The target was the SPOR domain-containing protein from Methyloceanibacter.

Target sequence: MMAQPNMMPVPSIQQPGAAPQQMAAATPAAAPPAAASSYVVQLGSTKSQTDALANFADAQQKYPSLLGSYQPLVRKTDLGPKGTWYRLQVGPLADKDAAYRLCGQLKAKGHGDCLVMAQ

Starting nanobody, numbered sequentially: QVQLVETGGGLVQAGGSLRLSCVASGGTFSIYNMGWFRQAPGKERDFVAGIYWSDGSIYYQDSVKGRFTISRDNAKNTVYLQMNSLKPEDTAVYYCKASRREGADGFLFETVWGRGTLVTVSS

The two are predicted to dock like this:
Amino acid sequence: MMAQPNMMPVPSIQQPGAAPQQMAAATPAAAPPAAASSYVVQLGSTKSQTDALANFADAQQKYPSLLGSYQPLVRKTDLGPKGTWYRLQVGPLADKDAAYRLCGQLKAKGHGDCLVMAQ
Amino acid sequence: QVQLVETGGGLVQAGGSLRLSCVASGGTFSIYNMGWFRQAPGKERDFVAGIYWSDGSIYYQDSVKGRFTISRDNAKNTVYLQMNSLKPEDTAVYYCKASRREGADGFLFETVWGRGTLVTVSS
């Protein structure tokens, strides 16, 4: 009699009454860790999404070892009197130090307006 | 907004030296990141050297490391580029750039360019 009953019963790991859901829910409400564990590197800002994407394509072609594995993120931001801007970003990066290293490498290529931002 | 004027360009033989100056006016110079870029005829403007306000860090394009030195004098609102061991491939118009984060949001940069100064290196 070859059943597999021992694959089903590990419910004590979940502790269904209290700990896993309560702890997960409460912790994210206080949640700097989730915000702190995801970073983007902003490469610049433009007046149109088309310009942001063209700028990324140009940068990626010039620096394939730095940017070749990234997809562009374009964030539309309305700055009121300063107008609407499209912020060109790469990421997300889980490691803050990796984001700062990428930004430093871009600065060494002349992209000094590089910013590390938590999201 | 700061205004930038470059001086010190000229004609020099290969192996020679020049010192470029970029004088800033009309703003608070010490909060700007400063850089030198160059543009040879028919080419895109290319990075040469930069010096950053926040931590004083300095960066050079690989082809000028060991030959060029960027420095700044905040009391004189001036950034310098000392260029030694010049080569014909260093021939270009050299531009000074100033950049800083704008406003409380900090998502944009104010960027200002100088008019440029010509450096010609003869063989």
């Amino acid at each position: 009699m070859m059943a597999q009953p021992n694959m089903m019963p590990v419910p004590s790991i979940q502790q269904p009454g209290a700990a896993p859901q309560q702890m997960a829910a409460a912790t994210p409400a206080a949640a700097p860790p989730a915000a702190a564990s995801s970073y983007v590197v902003q490469l610049g800002s433009t007046k149109s999404q088309t310009d942001a994407l063209a700028n990324f394509a140009d940068a990626q072609q010039k620096y394939p070892s730095l940017l070749g594995s990234y997809q562009p993120l374009v964030r539309k931001t309305d700055l009121g009197p300063k107008g609407t801007w499209y912020r060109l970003q790469v990421g997300p990066l889980a490691d803050k130090d990796a984001a700062y290293r990428l930004c430093g490498q871009l600065k060494a290529k002349g992209h000094g307006d590089c910013l590390v931002m938590a999201q | 907004q700061v205004q930038l004027v470059e001086t010190g360009g000229g004609l020099v033989q290969a192996g020679g030296s020049l010192r470029l100056s970029c004088v800033a006016s009309g703003g608070t110079f010490s909060i700007y990141n400063m850089g030198w870029f160059r543009q040879a005829p028919g080419k895109e403007r290319d990075f040469v050297a930069g010096i950053y306000w926040s931590d004083g860090s300095i960066y050079y394009q690989d082809s000028v490391k060991g030959r060029f030195t960027i420095s700044r004098d905040n009391a004189k609102n001036t950034v310098y580029l000392q260029m030694n061991s010049l080569k014909p491939e260093d021939t270009a118009v050299y531009y000074c750039k100033a950049s800083r984060r704008e406003g409380a949001d900090g998502f944009l940069f104010e960027t200002v360019w100088g008019r440029g100064t010509l450096v010609t290196v003869s063989s």

All structures, and every verdict on whether a change strengthened, weakened or maintained binding, were computed rather than measured.

The first variant, with valine in place of the nanobody's Phe29 and alanine in place of Leu108, was predicted to bind far worse than its parent, the starting design. No reliable complex emerged. Phe29 in CDR1 had made no steady contact, whereas Leu108 in CDR3 had rested against target Leu79 and Trp85. Alanine may have been too short for that hydrophobic patch, though neither substitution was tested alone.

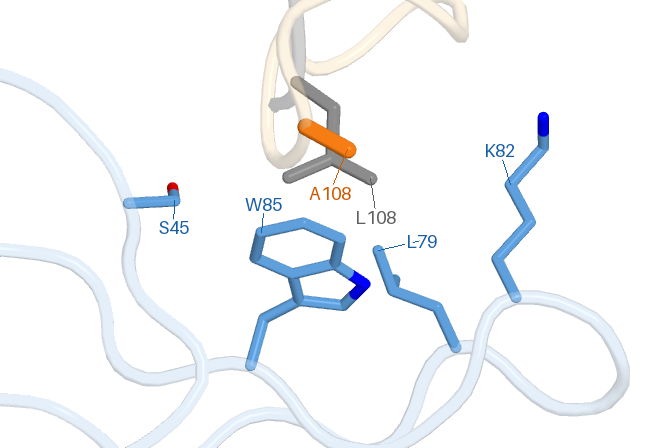
Alanine in place of Leu108 near target Leu79 and Trp85, with the old side chain gray, the new one orange and target residues blue. Only one of the repeated predictions is pictured each time, with dashes for its possible hydrogen bonds; a bond that most other predictions lack is treated as absent in the text.

With phenylalanine in place of Tyr52 and glutamate in place of Asp105, the nanobody was predicted to bind worse. The ring at position 52, in CDR2, still met target Lys107 and Gly112, and neither acid at 105 held a steady contact. Framework Glu44 lost its salt bridge to target Lys62, but the contacts did not reveal which substitution was responsible.

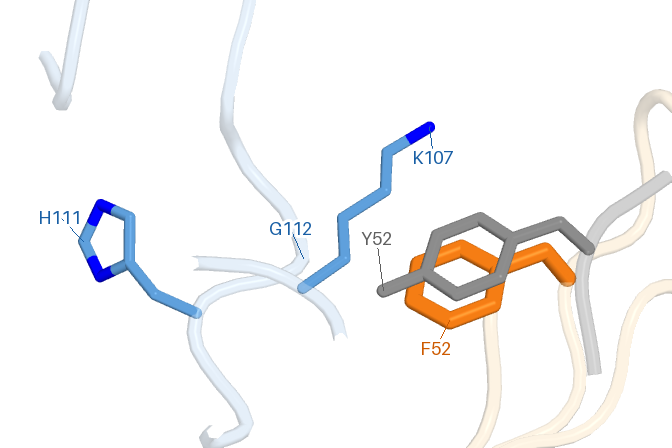
Phenylalanine in place of Tyr52, beside target Lys107 and Gly112.

Glutamine in place of Phe107, in CDR3, gave a variant predicted to bind far worse. The ring had lain against target Thr77, Arg87 and Met117. Glutamine traded Met117 for Leu79, and its backbone hydrogen bond moved from target Gln42 to Ser45. Nearby, the nanobody's Phe109 left target Leu115. New hydrogen bonds elsewhere apparently did not make up for the altered packing.

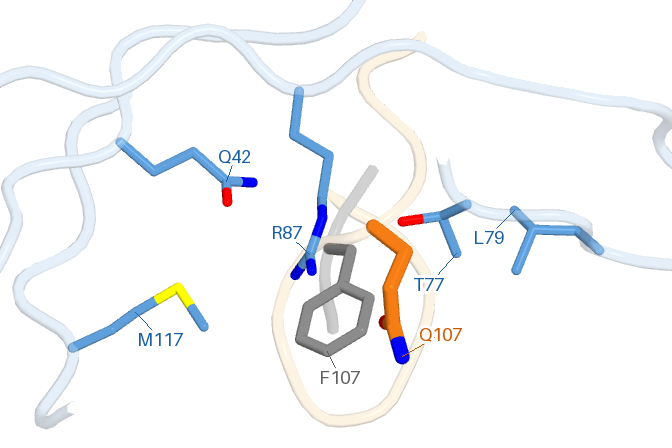
Glutamine in place of Phe107, with target Thr77, Leu79, Arg87 and Met117.

A variant carrying serine in place of Phe29 and leucine in place of Phe109 was predicted to bind worse. Position 29 still lacked a steady contact. In CDR3, Leu109 kept target Leu115, exchanged Asp113 for Gln42 and Gly44, and hydrogen-bonded through its backbone to Ser45. Losses elsewhere, including the salt bridge to target Lys62, may have outweighed the gains.

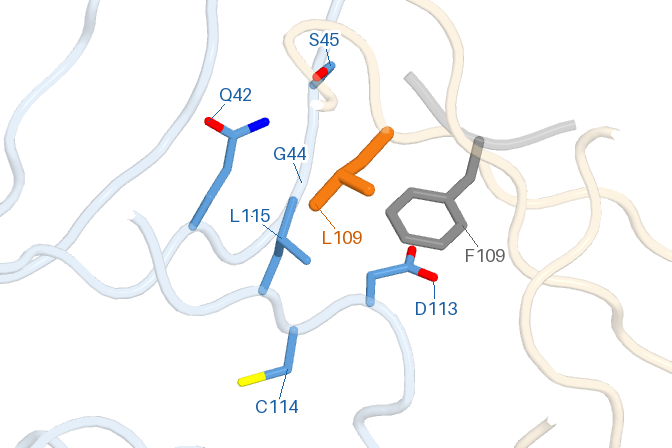
Leucine in place of Phe109, among target Gln42, Gly44, Asp113 and Leu115.

Next came proline in place of Arg101 and methionine in place of Glu102, a combination predicted to bind worse. Arg101 had leaned on target Leu115, and Glu102 had formed a salt bridge with target Lys82. Neither replacement engaged the target steadily, so either loss from CDR3 could have mattered.

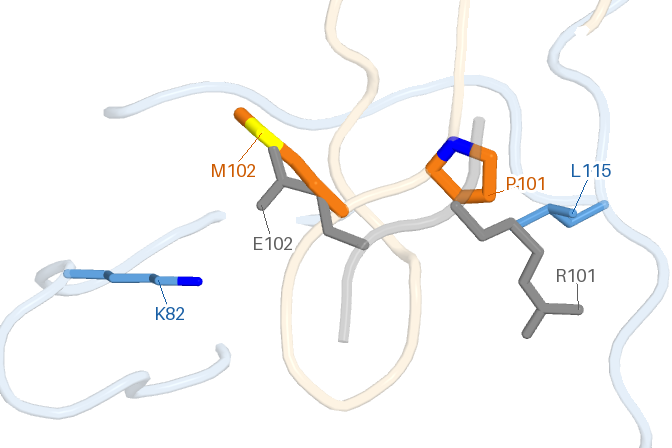
Proline in place of Arg101 and methionine in place of Glu102, with target Lys82 and Leu115.

Given glutamine in place of Phe107 and isoleucine in place of Leu108, the nanobody was predicted to bind better, and this variant became the parent. Ile108 reached target Lys82 as well as Leu79 and Trp85. The pose shifted, giving up salt bridges to target Lys62 and Lys82 while adding hydrogen bonds from CDR1 Asn33 to target Gly112 and Asp113, and from the framework Arg45 backbone to Lys62. Since Gln107 alone had fared badly, isoleucine made the difference in that background, perhaps because its branching near the backbone reseated the loop.

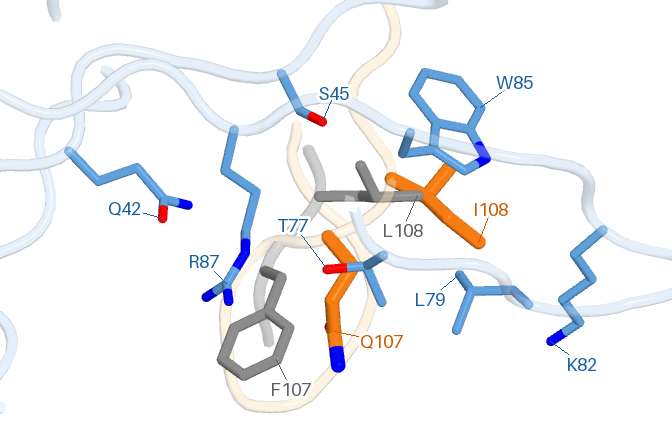
Glutamine in place of Phe107 and isoleucine in place of Leu108, near target Ser45, Leu79, Lys82 and Trp85.

Adding phenylalanine in place of Tyr59 and valine in place of Thr111 produced a variant predicted to bind better, and both were carried forward. Phe59 in CDR2 touched target Lys107 and Ala108 just as tyrosine had, while position 111 in CDR3 had no steady contact before or after. Each substitution removed a hydroxyl, but the contacts did not explain the gain.

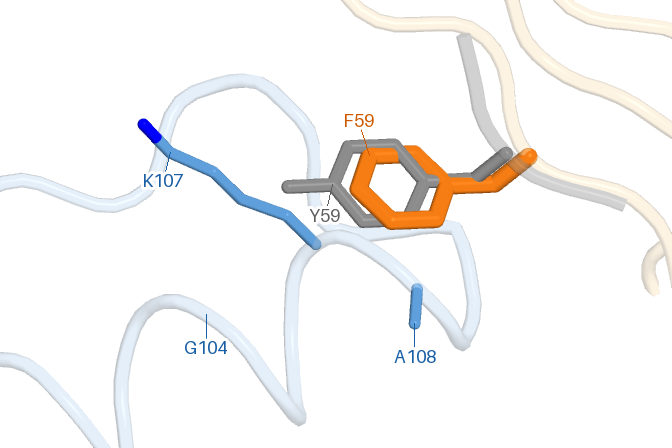
Phenylalanine in place of Tyr59, beside target Lys107 and Ala108.

The variant with tyrosine in place of Phe59 and phenylalanine in place of Gln107 was predicted to bind worse. Position 59 kept its partners. Phe107 retained the backbone hydrogen bond to target Ser45 and added packing against Thr77, Leu79 and Arg87. Extra contact thus did not guarantee improvement, although the cost could not be assigned to either reversion.

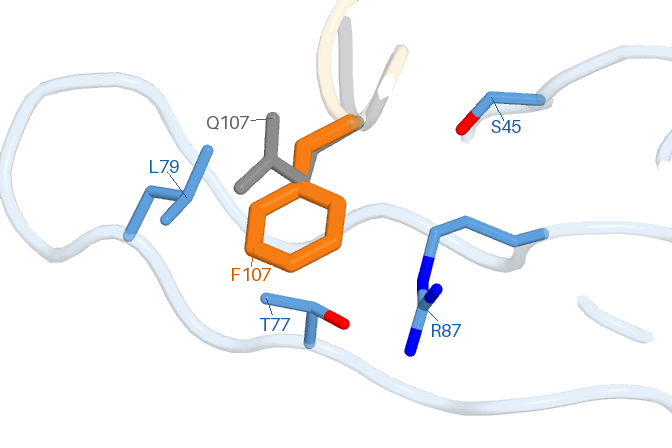
Phenylalanine in place of Gln107, with target Ser45, Thr77, Leu79 and Arg87.

With glutamine in place of Ser99 and aspartate in place of Arg101, the design was predicted to bind far worse. It could not be placed confidently on the target. In the parent, Ser99 had hydrogen-bonded to target Asp113, and Arg101 to that residue's backbone. A negative charge beside Asp113 was plausibly repelled, and the longer glutamine may have crowded the site.

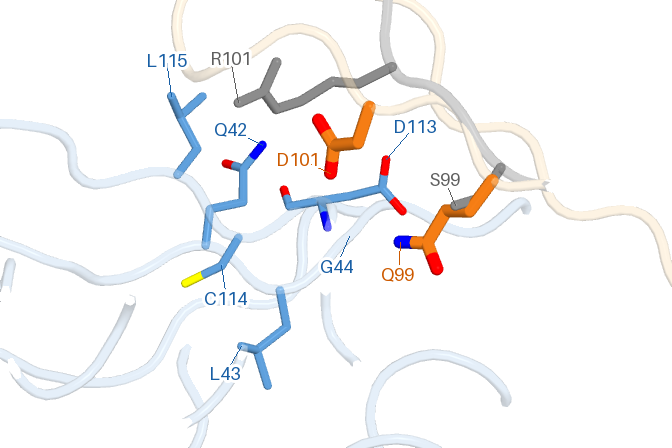
Glutamine in place of Ser99 and aspartate in place of Arg101, overlaid on the parent's pose near target Asp113 and Leu115.

Serine in place of Asp55, in CDR2, yielded a nanobody predicted to bind far worse, with no dependable pose. Asp55 had held no steady contact with the target, so the interface offered no explanation. It may have helped shape its own loop.

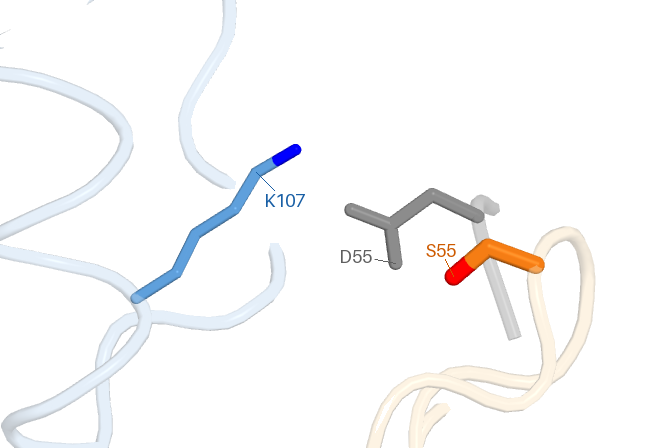
Serine in place of Asp55, overlaid on the parent's pose near target Lys107.

Carrying only phenylalanine in place of Tyr52, the next variant was predicted to bind worse. The ring stayed against target Lys107 and Gly112, but the hydrogen bond that this parent's tyrosine made to the Lys107 backbone disappeared. Because the side chains differ only by a hydroxyl, that bond was the likely loss.

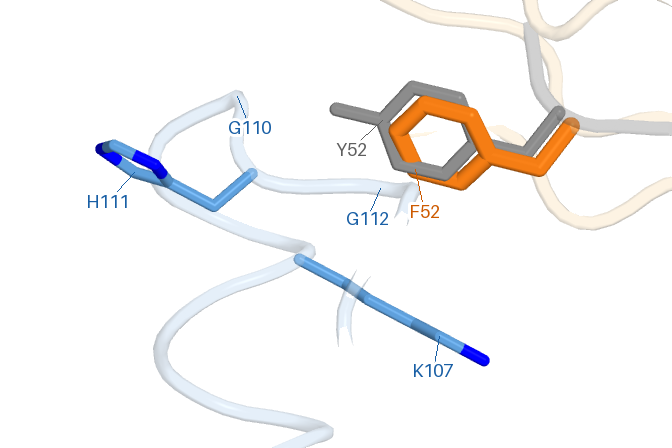
Phenylalanine in place of Tyr52, with target Lys107, Gly110, His111 and Gly112.

A variant with histidine in place of Phe109 was predicted to bind better and took over as parent. Histidine preserved the packing against target Gly44, Ser45 and Asp113 while adding hydrogen bonds to Asp113 and the Ser45 backbone. A ring with polar nitrogens seemed to suit this polar surface. The nanobody's Arg101 also gained a hydrogen bond to the target Cys114 backbone, and Glu102 recovered its salt bridge with target Lys82.

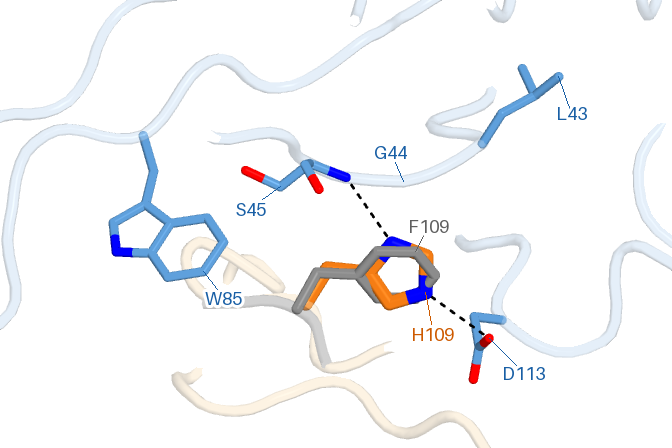
Histidine in place of Phe109, among target Gly44, Ser45 and Asp113.

Proline in place of Tyr52 led to a design predicted to bind far worse, for which no trustworthy complex was obtained. Proline could supply neither the aromatic face that had met target Lys107 and Gly112 nor the hydroxyl, and it may also have distorted CDR2.

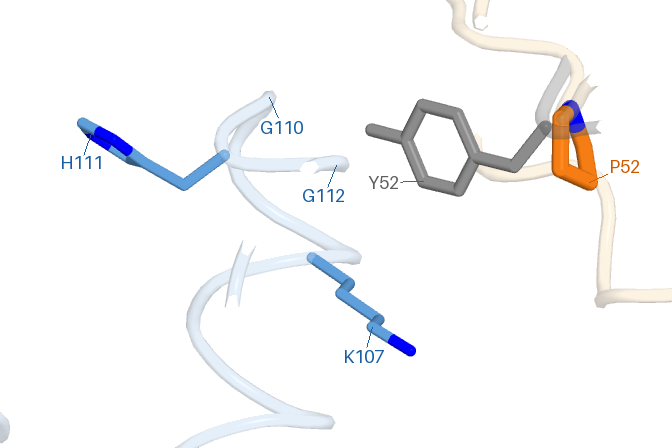
Proline in place of Tyr52, overlaid on the parent's pose near target Lys107 and Gly112.

With proline in place of Ile108, the nanobody was predicted to bind far worse. Proline still touched target Leu79, Lys82 and Trp85, yet the pose moved. In CDR3, Glu102 switched its salt bridge from target Lys82 to Arg87, and Asp105 lost hold of target Gln42 and Met117. Proline's constrained backbone probably displaced its neighbours.

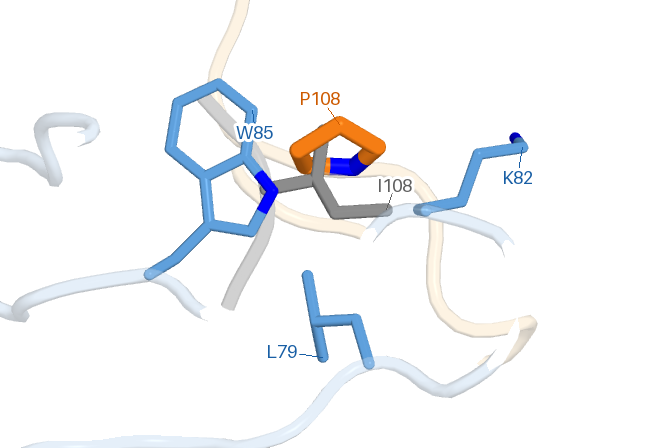
Proline in place of Ile108, beside target Leu79, Lys82 and Trp85.

Tryptophan in place of Arg101 and asparagine in place of Ala104 together made a variant predicted to bind worse. Tryptophan spread over target Gln42, Leu43, Gly44, Asp113 and Leu115 but lacked arginine's hydrogen bonds to the Asp113 and Cys114 backbone. Position 104 made no steady contact either way. Broader packing may have been a poor exchange for those bonds, though Asn104 could have contributed.

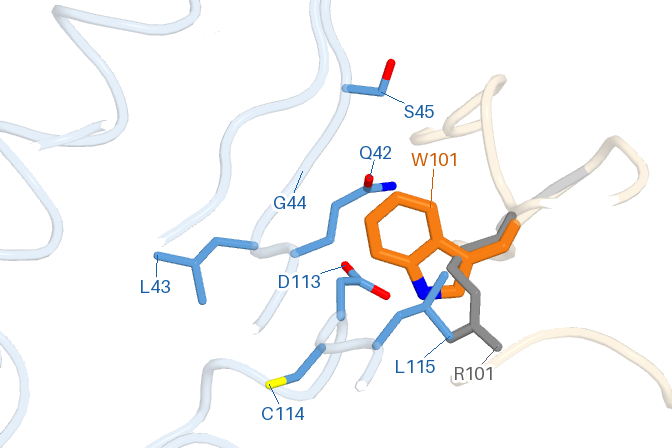
Tryptophan in place of Arg101, with target Gln42, Asp113, Cys114 and Leu115.

The variant with glycine in place of Tyr52 and leucine in place of Gly106 was predicted to bind far worse. Gly52 kept none of tyrosine's contacts. In CDR3, Leu106 met target Leu115 but gave up glycine's backbone hydrogen bond to target Gln42. The nanobody shifted, and its Asn33 lost the bonds to target Gly112 and Asp113. Either substitution could have unseated it.

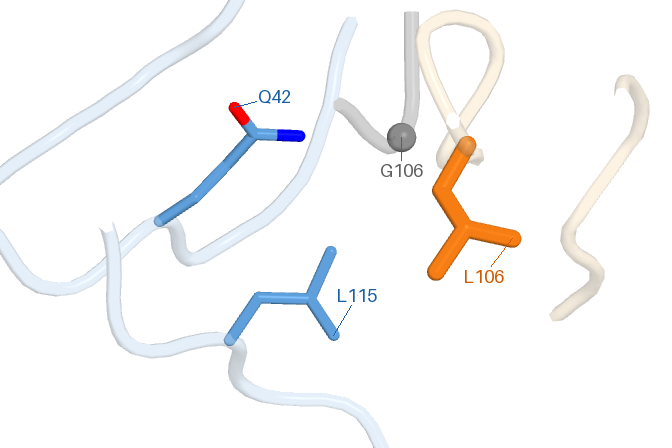
Leucine in place of Gly106, near target Gln42 and Leu115.

The best design overall carried Phe59, Gln107, Ile108, His109 and Val111, and was predicted to bind far better than the starting nanobody, with a confidently modelled interface.

Final sequence: QVQLVETGGGLVQAGGSLRLSCVASGGTFSIYNMGWFRQAPGKERDFVAGIYWSDGSIFYQDSVKGRFTISRDNAKNTVYLQMNSLKPEDTAVYYCKASRREGADGQIHEVVWGRGTLVTVSS

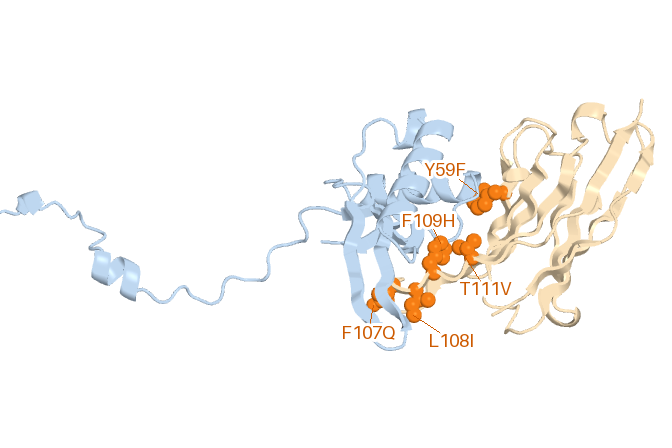
The final complex, with the target pale blue, the nanobody pale orange and side chains that differ from the start as orange spheres.

Against this target, the predictions favored a CDR3 that combined hydrophobic packing with well-placed polar groups. Isoleucine at 108 covered target Leu79, Lys82 and Trp85, and glutamine at 107 succeeded only in its company. Around target Asp113, the preferred set was a polar ring at 109, a small hydroxyl side chain at 99 and arginine at 101, supported by CDR1 Asn33. Glutamates at 102 and 44 paired with target Lys82 and Lys62, respectively, while the backbones of Asp105 and Gly106 held target Gln42. In CDR2, the predictions favored tyrosine at 52, hydroxyl included, and aspartate at 55 despite its lack of steady contact. An aromatic ring at 59 lay against target Lys107 and Ala108, though phenylalanine's benefit there was never separated from that of Val111.

The predictions disfavored proline at 52 or 108. They also went against paired substitutions that shrank residue 108, enlarged Gly106 or replaced Arg101, especially the pair that put an acid there, beside target Asp113.